# Mutations in a minibinder against the stress response regulator gls24 homolog

The target is the stress response regulator gls24 homolog.

Target sequence: MAEAMTKKELVFDNDVLEKIAGKTAQEVDGVLELKGGLFDNISNQMGVNKPEQGVSADIDEDKKTVELELDGTLEYGKDANDIFDKITRKITAAVRSMTGYTVTSIKLHVKDLLTAEEWRDQTKTDKKK

Starting binder sequence: MPRRLYFWVVLRPDADGRPRRTIEPDPDPAIVRRDLARLARMARENPAQRNLYEVYRRAVEAQ

Predicted structure:
Amino acid sequence: MAEAMTKKELVFDNDVLEKIAGKTAQEVDGVLELKGGLFDNISNQMGVNKPEQGVSADIDEDKKTVELELDGTLEYGKDANDIFDKITRKITAAVRSMTGYTVTSIKLHVKDLLTAEEWRDQTKTDKKK
Amino acid sequence: MPRRLYFWVVLRPDADGRPRRTIEPDPDPAIVRRDLARLARMARENPAQRNLYEVYRRAVEAQ
């Protein structure tokens, strides 16, 4: 037998799933940024520039499932149905591919709508993007 | 244009990974009325903004 093990169960921290989901969501056209609304103060130290900012994962290790929560600013005038479809497909696929976990829900807080110009002006004064 | 919004979209992938969408508006009806009015105004000003308004409006009406 070339291999001693027949199967190994992988366990992933919330941070890994949050990073995958955050990076994937930010790649979707029409998602300007993710910010942790409620938990912004908790991640205030070094978390502002992290890929997992604005993302919370709730893992069920027994079922290998995850529920995700995103806080996001969307681009004014973009097709919301397209954004929602892409977020769902891309995050579900990325999480399954990289971890094997199944995403059972994505809760997206639509907290703001900005034009790309308004967002650039806002981030220019913030200097933390 | 002030755009602070207070609602959630819950996306539940089906077996094919396609989203099933629901809106969870704020439980306070005054906030729901405010956000509905804001989204309606944005949709009138910019037709490209209409689809978010329609998704939100239909969810509020289904309740």

All structures and mutational effects described here are computed from models of the binding interface rather than measured.

## G17E+M42I

With G17E+M42I, predicted binding is much weaker than for the starting design, which remains the running best. Binder G17, in strand 2, originally just grazes target T88 and R89, while M42 in helix 1 rests against target Y76 and L113. The mutant cannot be placed reliably on the target. Glutamate may fit poorly where glycine sits, or the branched isoleucine may lack methionine's reach, but their effects cannot be separated.

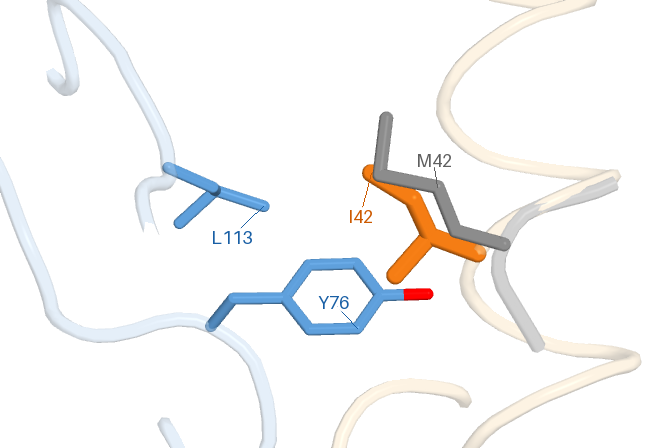
M42I is shown near target Y76 and L113, with the old side chain gray, the new one orange and target residues blue. Dashes in these pictures mark polar contacts in a single prediction; the text counts only contacts that most of the models share.

## E24S

E24S is predicted to destabilize the complex and is set aside. The glutamate, in binder strand 2, forms a salt bridge with target K107. With serine, the model gives no dependable binding arrangement. A side chain this short may serve the position poorly, though the result does not show that the charge itself is needed.

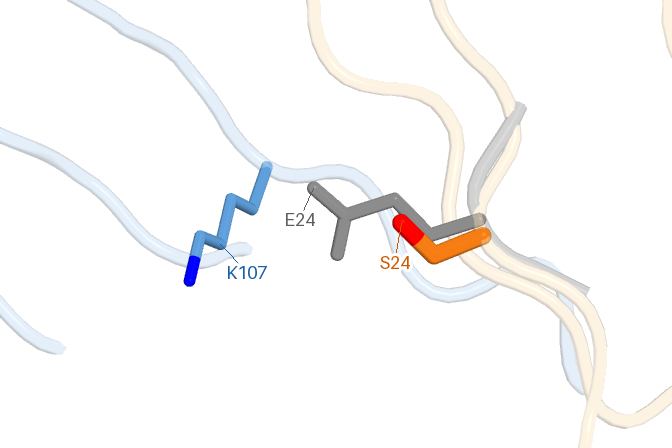
E24S is shown with target K107.

## Y6D+L11I

Y6D+L11I makes predicted binding much stronger and becomes the running best. In the binder's opening loop, Y6 only brushes target H109, whereas D6 hydrogen-bonds to it. In strand 1, I11 preserves leucine's backbone hydrogen bond and side-chain contact with target I106, but leans on target T88 in place of F84.

Neighboring contacts shift too: binder R3 reaches target Y76 and binder P13 reaches target T104, while binder L5 and P19 give up some contacts. The new hydrogen bond and isoleucine's preference for strands are both plausible contributors, and neither mutation can be credited alone.

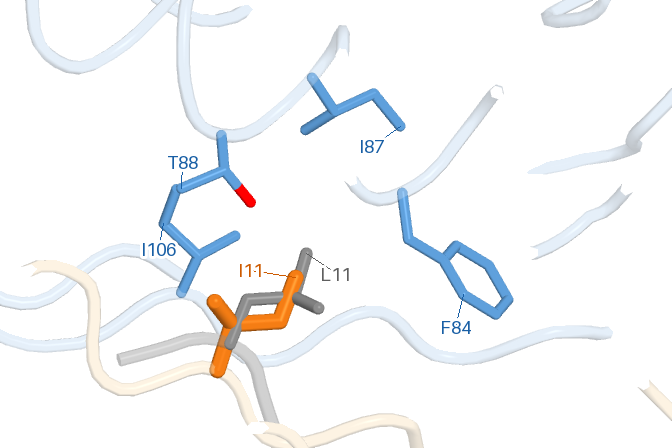
L11I is shown among target F84, I87, T88 and I106.

## A48E

A48E is predicted to be deleterious, so alanine stays. Either side chain at this helix 2 position touches target G77, but the mutant loses the contact of binder P13 with target T104 and a hydrogen bond from binder R21 to target N81. One possible reading is that a larger, charged residue sits awkwardly against the target loop and shifts the binder.

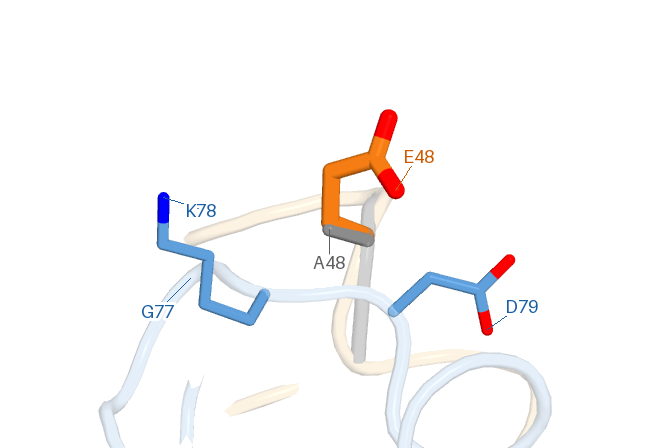
A48E is shown beside target G77, K78 and D79.

## R12G

Predicted binding is weaker with R12G, and the running best is unchanged. Binder R12, in strand 1, hydrogen-bonds to target S105. Glycine instead makes a backbone hydrogen bond with target I106, and neighboring binder I11 moves its side-chain contact from target T88 to F84 and I87. These new contacts apparently do not offset the loss of arginine, perhaps because glycine also makes the strand more flexible.

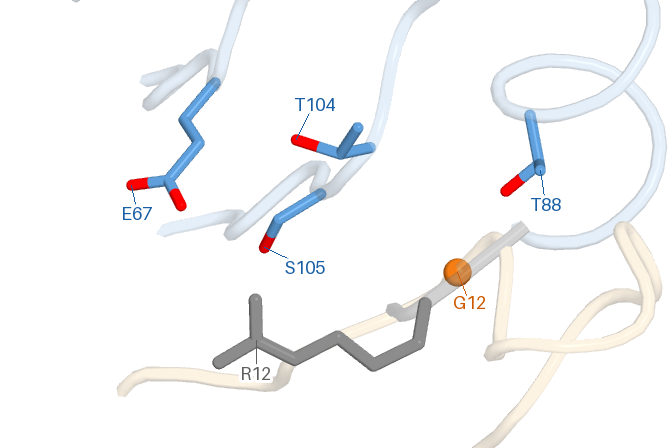
R12G is shown with target E67, T88, T104 and S105.

## D6T+W8K

The double mutation D6T+W8K is predicted to destabilize the complex and is not kept. Binder T6 loses the hydrogen bond to target H109 and only skims target V110. In strand 1, binder W8 lies across target E69, K107, L108 and H109; lysine retains only K107 and H109 and brings its positive charge close to that of K107. The lost bond, the smaller contact surface and charge repulsion could each contribute.

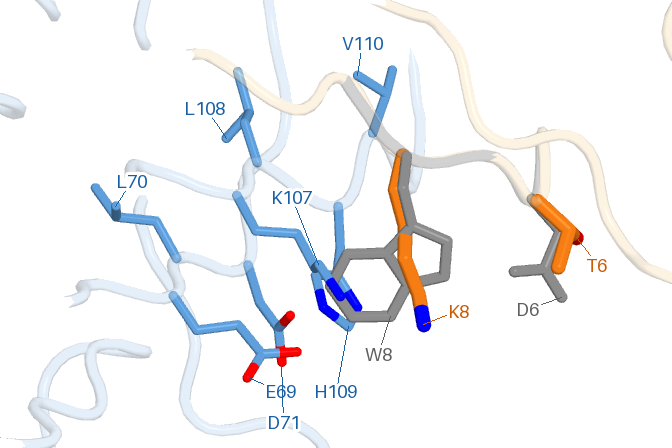
D6T+W8K is shown with target residues including E69, K107, L108, H109 and V110.

## D14F

D14F gives weaker predicted binding and is dropped. Neither aspartate nor phenylalanine at this strand 1 position makes a persistent contact with the target. The hydrogen bond from binder R21 to target N81 disappears, but the contacts at the mutated site do not explain the outcome.

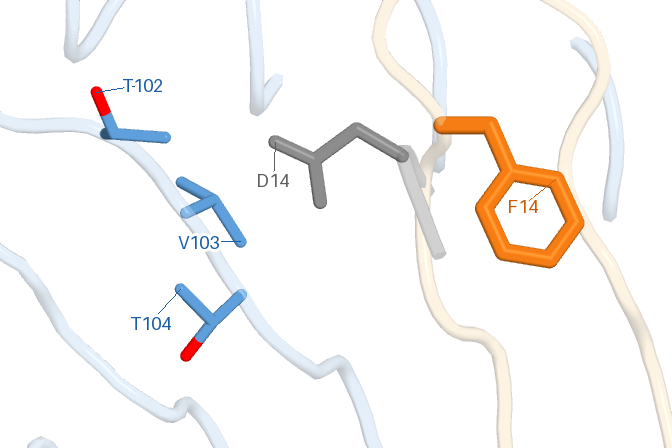
D14F is shown with target T102, V103 and T104.

## N46H

N46H is predicted to be neutral, and the running best keeps asparagine. This binder loop residue lies against target Y76, and histidine extends the contact to G77. Hydrogen bonds also appear from binder E45 to target Y76 and from binder N51 to target D79. Additional contacts in a model therefore need not mean stronger predicted binding.

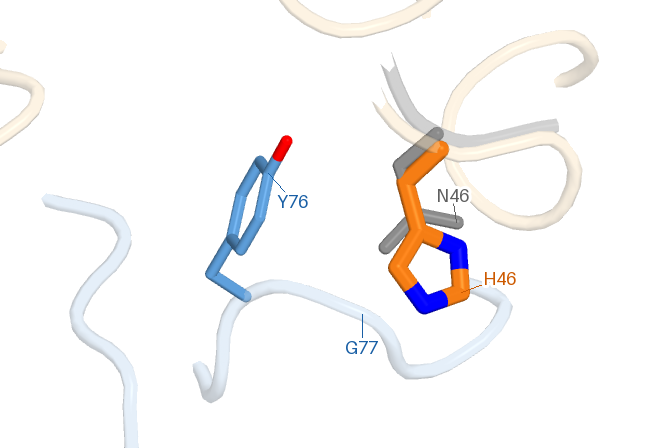
N46H is shown beside target Y76 and G77.

## L5Q

L5Q is predicted to be strongly deleterious, so leucine is retained. In the opening loop, binder L5 makes a backbone hydrogen bond with target K111 and nestles against target L113. The mutant has no reliable modelled position on the target. Glutamine offers the same backbone groups, which suggests that the nonpolar side chain helps hold this segment in place.

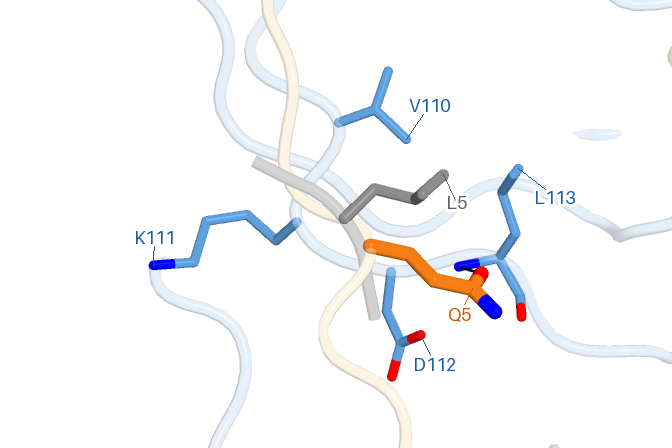
L5Q is shown with target V110, K111, D112 and L113.

## Q49Y

Predicted binding is much weaker with Q49Y, which is discarded. From helix 2, binder Q49 contacts target Y76 and hydrogen-bonds to the backbone of G77. Tyrosine keeps these interactions and adds a bond to the backbone of target K78. Farther away, however, binder I11 and P13 lose contact with target T88, and binder R21 loses its bond to target N81. Accommodating the bulky ring may pull the rest of the interface out of position.

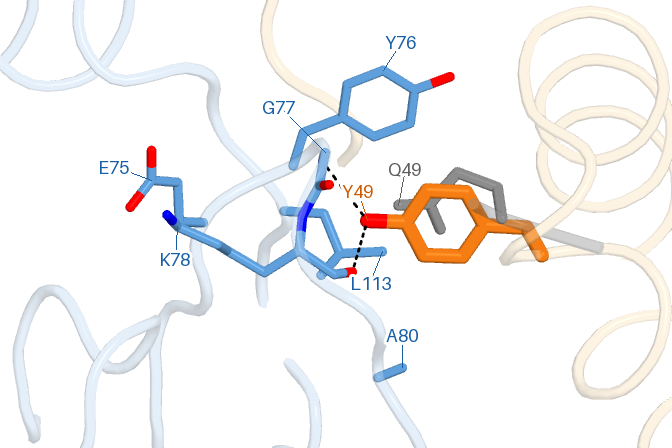
Q49Y is shown with target residues including Y76, G77 and K78.

## V9L

V9L is predicted to stabilize the complex and joins Y6D+L11I in the running best. Binder V9, in strand 1, touches target F84 and shares a backbone hydrogen bond with target L108. Leucine preserves both while its side chain also reaches target A80, L108 and V110, probably filling the nonpolar space between the target's helix and strand more completely.

Elsewhere, binder I11 regains target F84 and binder N51 engages target D79. The predicted gain comes despite binder P13 leaving target T88 and T104, and binder R21 losing its bond to target N81.

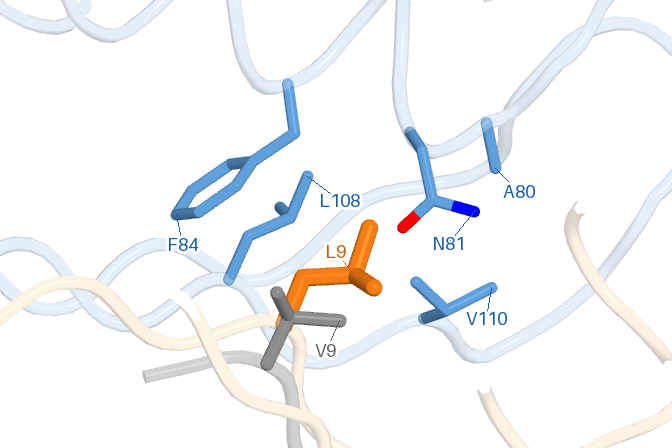
V9L is shown among target A80, N81, F84, L108 and V110.

## R21M

R21M weakens predicted binding and is not carried forward. Binder R21, in strand 2, lies along target F84 and forms a salt bridge with target D85. Methionine touches target N81 and F84 but cannot pair with the aspartate, and binder L9 also loses contact with target A80. The position seems to benefit from arginine's charged tip as well as its hydrocarbon stem.

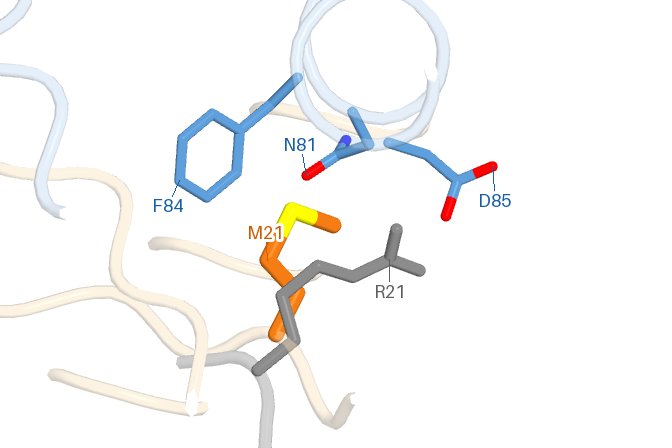
R21M is shown with target N81, F84 and D85.

## M1S

M1S is predicted to be beneficial and is added to the running best. At the binder's N-terminus, the backbone of M1 hydrogen-bonds to target E118, whereas S1 bonds to target D112. A small polar residue may suit this chain end, next to an acidic target side chain, better than a long nonpolar one.

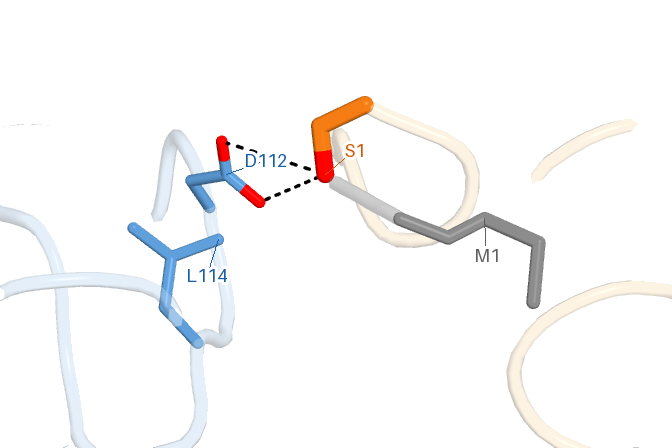
M1S is shown near target D112 and L114, with the old binder superimposed on the new pose.

## L9F

L9F leaves predicted binding about the same, so leucine stays. Phenylalanine keeps the contacts with target A80, F84, L108 and V110, along with the backbone bond to L108, and also touches target N81. The site appears to have room for a ring, but leucine may already supply most of the useful nonpolar contact.

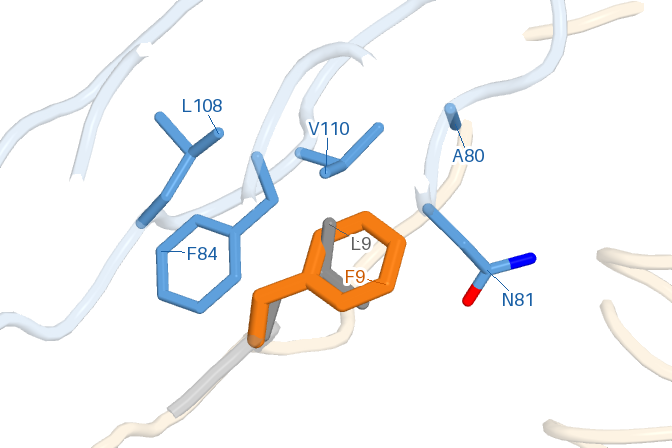
L9F is shown among target A80, N81, F84, L108 and V110.

## E24Q

The predicted effect of E24Q is neutral, and the running best retains glutamate. The salt bridge from binder strand 2 to target K107 becomes a hydrogen bond. Glutamine is similar in length to glutamate but uncharged, so the negative charge appears dispensable.

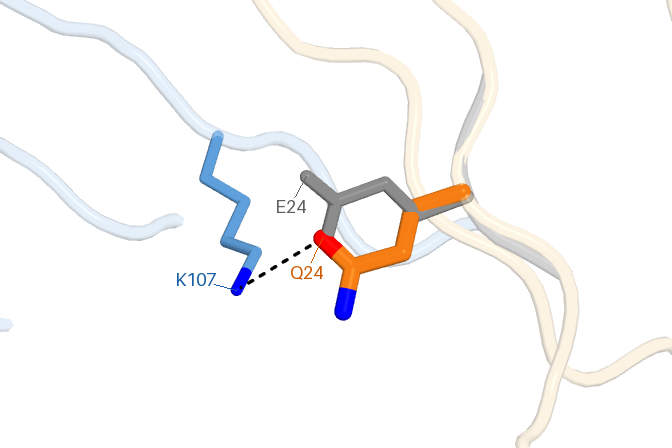
E24Q is shown with target K107.

## V10I+E24K

V10I+E24K is predicted to leave the stability of the complex essentially unchanged and is not adopted. In binder strand 1, I10 rests against target K107 as valine does, while binder K24 makes no lasting target contact. Either the salt bridge contributes little or isoleucine compensates for its loss. Since glutamine and, in this pairing, lysine are tolerated where serine was not, side-chain length may matter more than charge, although serine was tested in an earlier design.

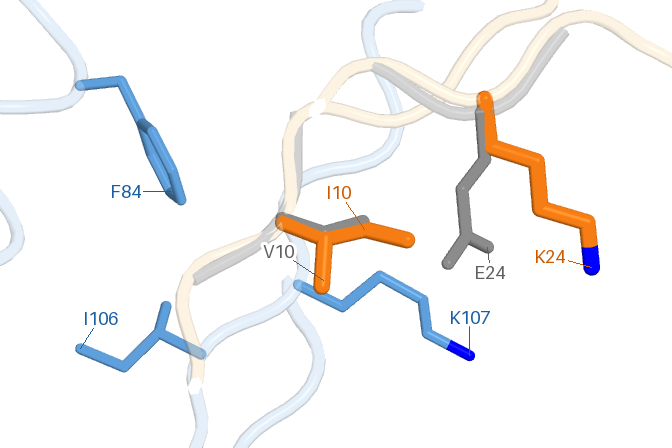
V10I+E24K is shown with target F84, I106 and K107.

## M1S+Y6D+V9L+L11I

The best design overall carries M1S+Y6D+V9L+L11I. Its interface is modelled with confidence, and its predicted binding is much stronger than that of the starting design.

Final binder sequence: SPRRLDFWLVIRPDADGRPRRTIEPDPDPAIVRRDLARLARMARENPAQRNLYEVYRRAVEAQ

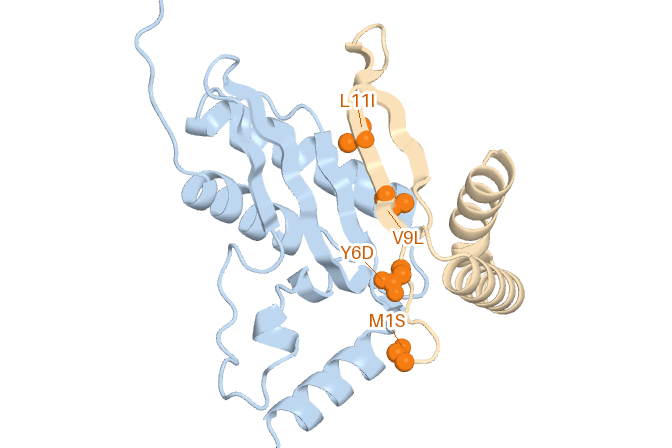
The whole final complex is shown with the target pale blue, the binder pale orange and the side chains that differ from the start as orange spheres.

## What the predictions favor against this target

The predictions favor a binder whose opening loop and first strand pair with the target's backbone, through binder positions 3, 5, 7, 9 and 11 opposite target L113, K111, V110, L108 and I106. Nonpolar side chains suit the core of this segment: leucine at binder position 5, and leucine or phenylalanine over valine at 9, facing target F84 and its neighbors. Binder D6 and I11 are favored as a pair, and W8 provides a broad surface over the target strand.

Around this core, the models prefer serine to methionine at binder position 1, and arginine at 21, where it pairs with target D85. Binder position 24 appears to accept long polar side chains of differing charge. Against target Y76 and G77, the binder presents M42, asparagine or histidine at 46, a small A48 and a hydrogen-bonding Q49.

The binder changes to avoid, according to the predictions, are above all a polar glutamine at 5, a bulky tyrosine at 49 and the combination G17E+M42I. Glycine at 12, phenylalanine at 14, methionine at 21, serine at 24, glutamate at 48 and D6T+W8K are also disfavored.